# Nanobody design against ribosome maturation factor RimP

Target, RimP from Bacteroidota: MIKRQEIEDLIAEQLEGTDQFLVELTINEANKIQVFLDSDSQLTITDCIKVSRQIESNLDREEDDFELNVSSAGLDLPLRKQRQYKKHLNKLMKIKTNNDETLLLRMDKVNDKSIEGIPLKKNKNAKKGAKKQFIELERVEIPFSSIIEGKIEVVF

Starting nanobody: QVQLVESGGGLVQPGGSLRLSCAASRSLSPSTIGGWYRQAPGKERESVASHVSPGVNVYADSVKGRFTISRDNAKNTVYLQMNSLKPEDTAVYYCTTYDEVTGEESWGQGTQVTVSS

This is the structural model for those sequences.
Amino acid sequence: MIKRQEIEDLIAEQLEGTDQFLVELTINEANKIQVFLDSDSQLTITDCIKVSRQIESNLDREEDDFELNVSSAGLDLPLRKQRQYKKHLNKLMKIKTNNDETLLLRMDKVNDKSIEGIPLKKNKNAKKGAKKQFIELERVEIPFSSIIEGKIEVVF
Amino acid sequence: QVQLVESGGGLVQPGGSLRLSCAASRSLSPSTIGGWYRQAPGKERESVASHVSPGVNVYADSVKGRFTISRDNAKNTVYLQMNSLKPEDTAVYYCTTYDEVTGEESWGQGTQVTVSS
């Protein structure tokens, strides 16, 4: 039986001393292991291969067969770790809070326990060529503890 | 050096599929990583997928879930099955091999993939 903690420990060992980190690990009933990684800088496919080798070389296929896929976390995945937020400064984000409110935020500061930024409201009167597609609202600070989901918003 | 010949490129409409093949001139060792890179006009070459070993694959985020890499050792061939193709997948696709034991690296000449209506 493949234990989640063993895979996590192998990943942590491989990533020690780097700016890379585990974003998400899933293991299904058929022992399909999916690993999503990110970094504070740029994650390469070579970085992903090194992690795949660390996991593969320390598992015994004769005890448990498995399938392993390693990839970077993409823009289409929600941000799962607080650490991911810093490299997305000044990007537009969709933030869902724990009272089910959703806001569009241009995040410009990441603190230890919160993010800060300018909420935006879509300007429904904007026409093609208008200077502003969004109305800026009053600056807010949002604790990480109140964030259910954060995702990079691709606009236009 | 092993010689690599790509095939299977062409013109396809968005949402379509293609299967690229990369035939190697001799047997690929178990320590050989087979992979695919692509280069669009005016852009840097980027890694797409790598077959690290049986059941172990790595994918670029942009192709995860749409592309599948595989290897047939009996035919000395690495495949890239490309589904749900998008215009941004348009590029020259290069097959590569890298032998982790010897350090030998090989590249094919490339095959053009064009996704356009």

The site spanned a RimP helix bearing I45, I49, R53 and E56, the strand from E67 to S72, and loop residue R61. The nanobody's CDR2 paired with that strand, while CDR1 and CDR3 touched the helix. Nanobody numbering is sequential along the chain.

All structures and binding effects here came from computation, not measurement. Each variant was compared with the parent sequence, the best design up to that point.

## 1. E100Q

In CDR3, E100 formed a salt bridge with RimP R53. Predicted binding was greatly reduced by glutamine. No reliable complex emerged, suggesting that the negative charge helped anchor the nanobody.

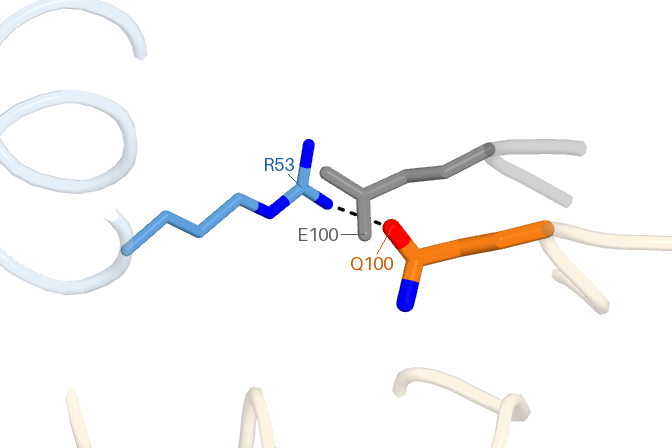
E100Q beside RimP R53, with the old side chain gray, the new one orange and target residues blue. Here and below, any dashes link polar atoms that lie close in one sampled model; the text counts only contacts that most of the models share.

## 2. Y59N

CDR2 residue Y59 made a backbone hydrogen bond with RimP V70. Asparagine improved predicted binding and was carried forward. It kept that bond and added others to the target's N69 and S71, so a compact polar residue probably suited this strand.

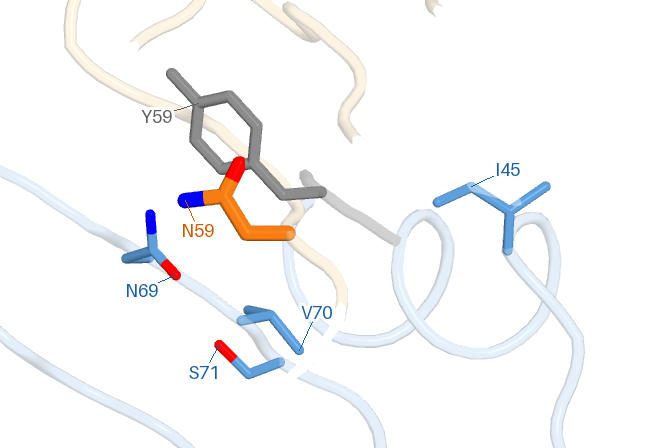
Y59N with RimP I45, N69, V70 and S71.

## 3. N57Y

N57, also in CDR2, paired with the backbone of RimP L68 and V70. Tyrosine was expected to enhance affinity and joined the parent sequence. The pairing persisted, and the ring packed against the target's E67 and N69, a likely source of the gain.

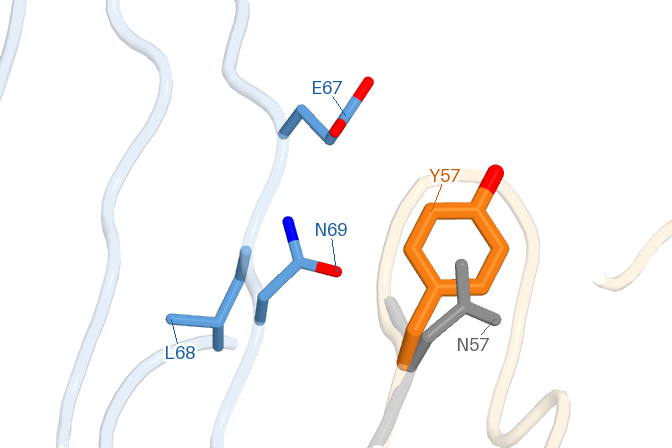
N57Y with RimP E67, L68 and N69.

## 4. S53R/N59P

In CDR2, S53 hydrogen-bonded to RimP E56, and N59 to N69, V70 and S71. Predicted binding fell sharply, with no dependable placement of the nanobody. Arginine may have crowded the helix, and proline lacks the backbone NH used in strand pairing. Either could have been responsible.

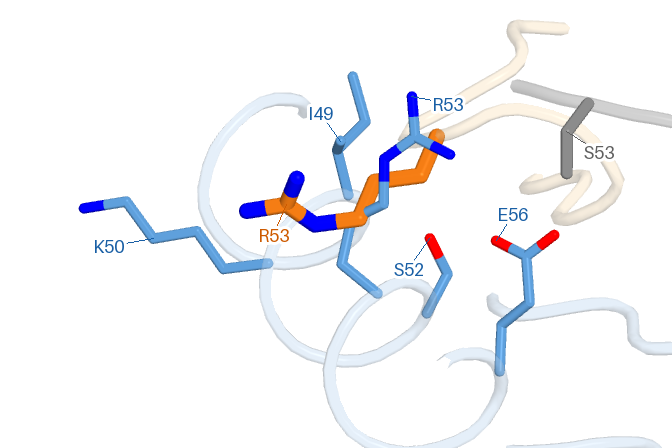
S53R, overlaid on the earlier pose, with RimP I49, K50, S52, R53 and E56.

## 5. V56L/N59Q

CDR2's V56 rested against RimP E56 and L68, while N59 bonded to the strand. Together the changes were expected to reduce affinity greatly. Leucine additionally reached the target's S52 and R53, and glutamine still bonded to N69 but lost V70 and S71. The longer side chains may have disturbed the pairing, though their effects were not separated.

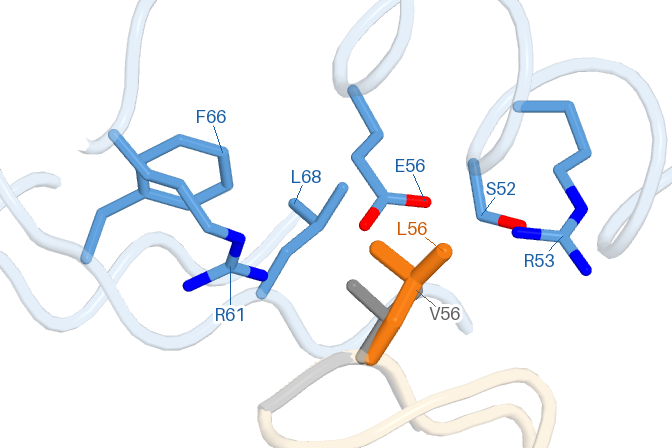
V56L with RimP S52, R53, E56, R61, F66 and L68.

## 6. I33P

I33 in CDR1 packed against RimP I49. With proline, predicted binding was much reduced. P33 still touched I49, and nanobody S31, Y37 and S50 gained helix contacts, while framework residues D61 and K64 lost contacts with RimP L77 and Q34. These shifts did not clearly explain so large a drop.

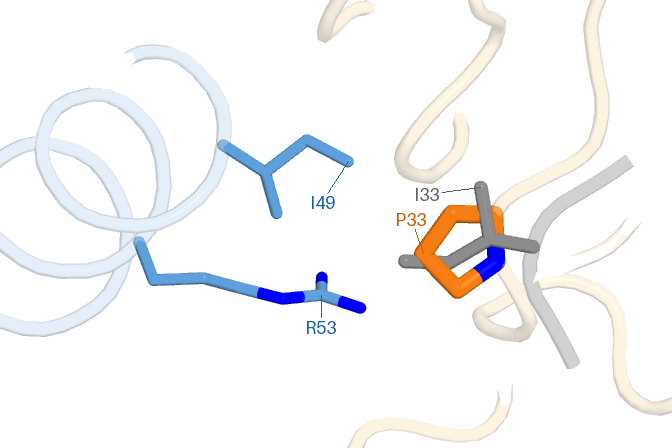
I33P with RimP I49 and R53.

## 7. G55W/V58W

Within CDR2, G55 paired with the backbone of RimP L68, and V58 nestled among I45, C48, I49 and V70. The tryptophans severely reduced predicted binding. The complex could not be modelled with confidence, plausibly because one or both rings were too large for the space.

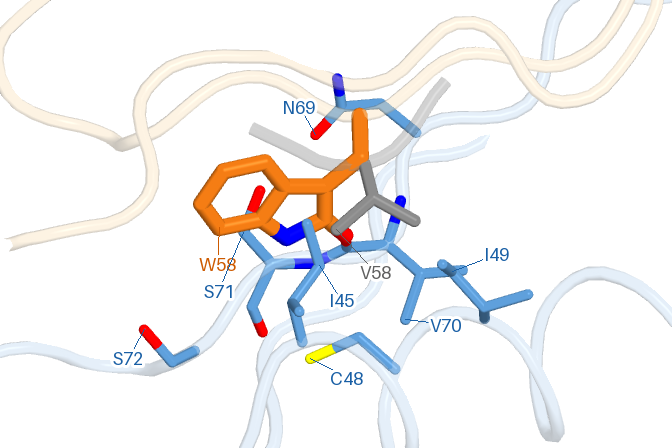
V58W with RimP I45, C48, I49 and N69 through S72.

## 8. P54E/N59Y

The backbone of CDR2's P54 hydrogen-bonded to RimP R61, and N59 bonded to N69, V70 and S71. A large reduction in affinity was predicted. Glutamate kept the R61 bond without forming a salt bridge, and tyrosine lost the bond to N69. Undoing Y59N probably contributed, as might losing proline's rigidity.

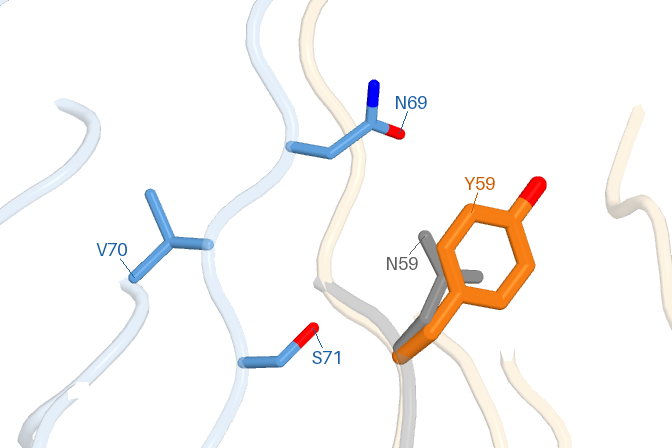
N59Y with RimP N69, V70 and S71.

## 9. S50G/Y57R

S50 in CDR2 only grazed RimP I45, whereas Y57 lay against E67 and N69. Predicted binding was reduced. Arginine kept the backbone pairing and formed a salt bridge with the target's E67, and glycine remained marginal to I45. Lost ring packing or added backbone flexibility may have outweighed the new charge pair.

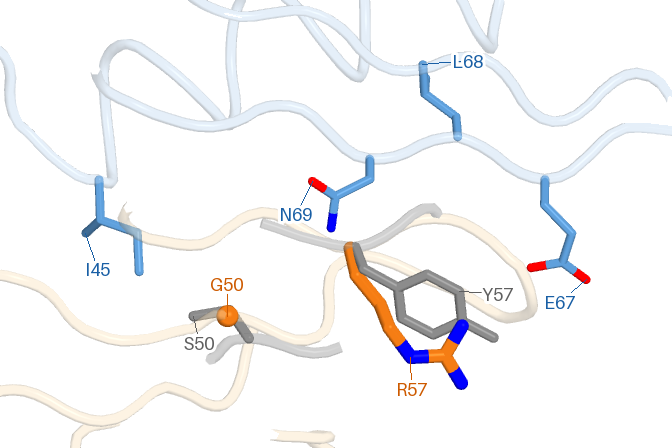
S50G/Y57R with RimP I45, E67, L68 and N69.

## 10. S53K/N59D

These changes put charges in place of S53, the partner of RimP E56, and N59, which bonded along the strand. Expected affinity dropped steeply, and no trustworthy pose was found. Lysine may have been too long, and aspartate lacks asparagine's side-chain hydrogen-bond donor, but neither was tested alone.

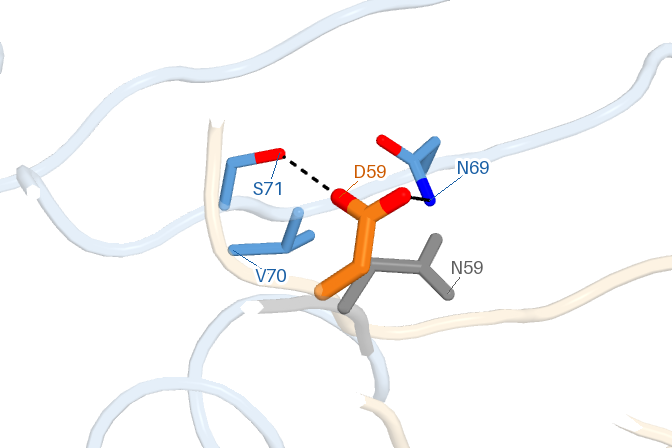
N59D with RimP N69, V70 and S71.

## 11. V56H

V56 sat between RimP E56 on the helix and L68 on the strand. Histidine greatly reduced predicted binding. The nanobody's position became uncertain, which, alongside the V56L/N59Q result, suggested little room for anything larger than valine.

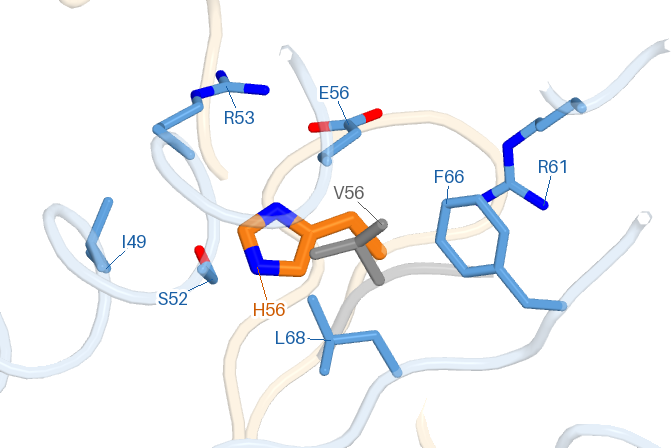
V56H, overlaid on the earlier pose, with RimP I49, S52, R53, E56, R61, F66 and L68.

## 12. V52A

V52 in CDR2 packed against RimP I49 and R53. Trimming it to alanine was expected to reduce affinity. That packing disappeared, and new hydrogen bonds from nanobody A52 and S53 to the target's R53 apparently did not compensate.

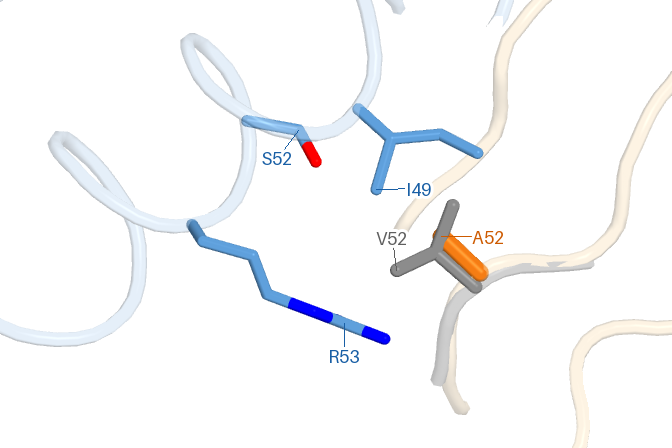
V52A with RimP I49, S52 and R53.

## 13. I33P/S50T

I33 contacted RimP I49, and S50 brushed I45. Predicted binding was improved, and both changes entered the parent sequence. P33 and T50 made much the same contacts as their predecessors. Nanobody S31 gained a backbone hydrogen bond to the target's R53, and N59 rearranged to bond with N69, V70 and S72.

Because I33P alone had fared poorly in the same parent sequence, threonine made the difference alongside proline, although the contacts did not show how. S50T was never tested by itself.

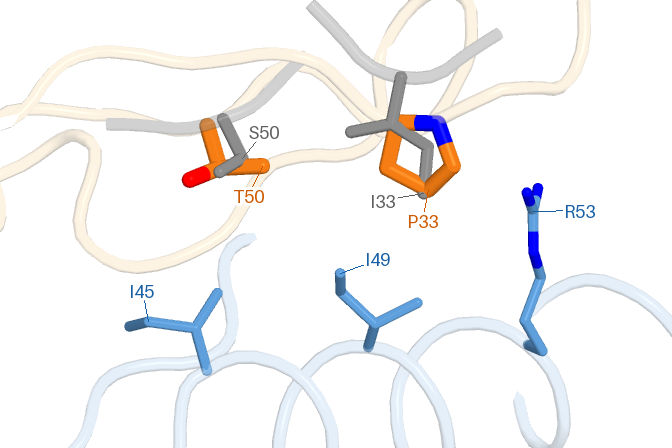
I33P/S50T with RimP I45, I49 and R53.

## 14. Y57N

Y57 now packed against RimP E67 and paired with L68 and V70. Restoring asparagine reduced predicted binding. The pairing survived, but the packing vanished, as did nanobody D61's hydrogen bonds to the target's N69 and S71. This again pointed to a useful role for the ring.

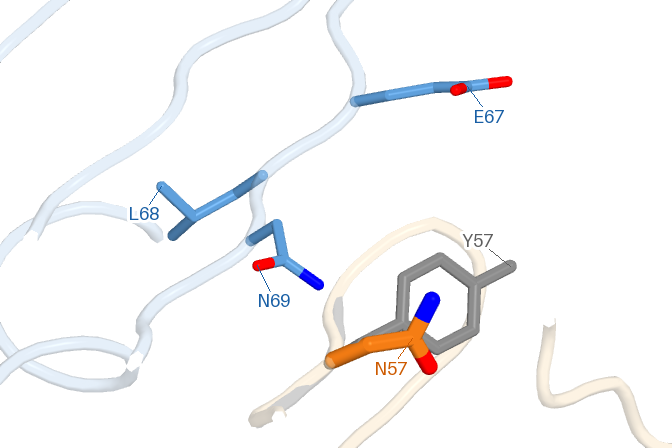
Y57N with RimP E67, L68 and N69.

## 15. S53A

S53 hydrogen-bonded to RimP E56. Removing its hydroxyl was expected to reduce affinity greatly. Alanine only skimmed the target's R53 and E56, and nanobody N59 and A60 lost bonds to the strand. The hydroxyl probably helped hold CDR2 in place, consistent with the poor results for variants carrying arginine or lysine here.

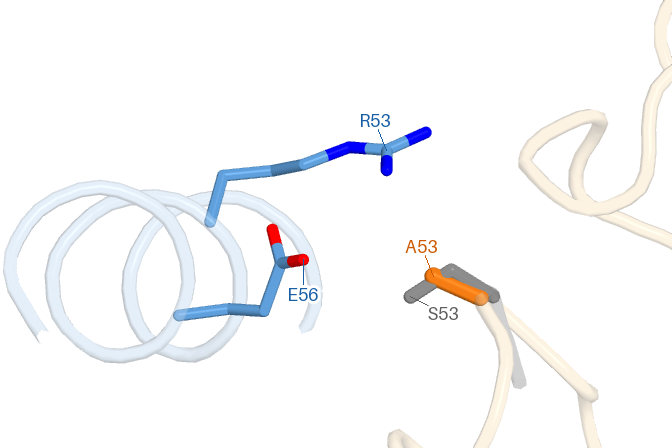
S53A with RimP R53 and E56.

## What the predictions favor

The best design was variant 13, carrying I33P/S50T/N57Y/Y59N. Its interface was modelled confidently, and predicted binding was greatly improved over the start.

Best sequence: QVQLVESGGGLVQPGGSLRLSCAASRSLSPSTPGGWYRQAPGKERESVATHVSPGVYVNADSVKGRFTISRDNAKNTVYLQMNSLKPEDTAVYYCTTYDEVTGEESWGQGTQVTVSS

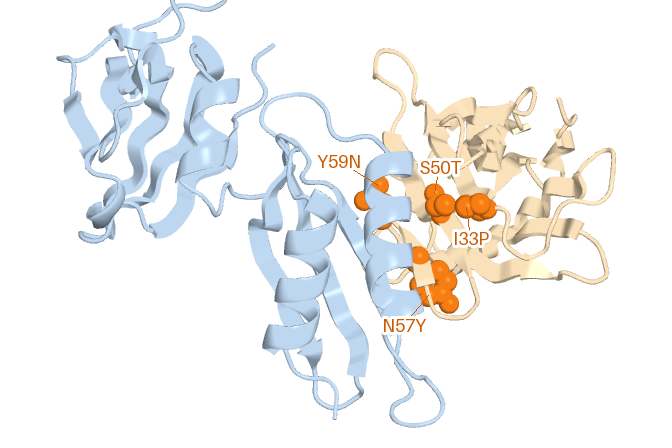
The final complex, with RimP pale blue, the nanobody pale orange and changed side chains as orange spheres.

The predictions favored a CDR2 that paired with the backbone of RimP L68 and V70, with tyrosine at nanobody position 57 against the target's E67 and asparagine at 59 bonding along the strand. Facing the helix, they favored valines at nanobody positions 52, 56 and 58, serine at 53 for the target's E56, and glutamate at 100 for its R53. Proline at 33 was favored only alongside threonine at 50.

Changes to avoid were neutralizing nanobody E100, removing the S53 hydroxyl, shrinking V52 and enlarging V56. Bulk at 55 or 58, long basic residues at 53, arginine at 57 and glutamate at 54 also looked unfavorable, though only in paired changes.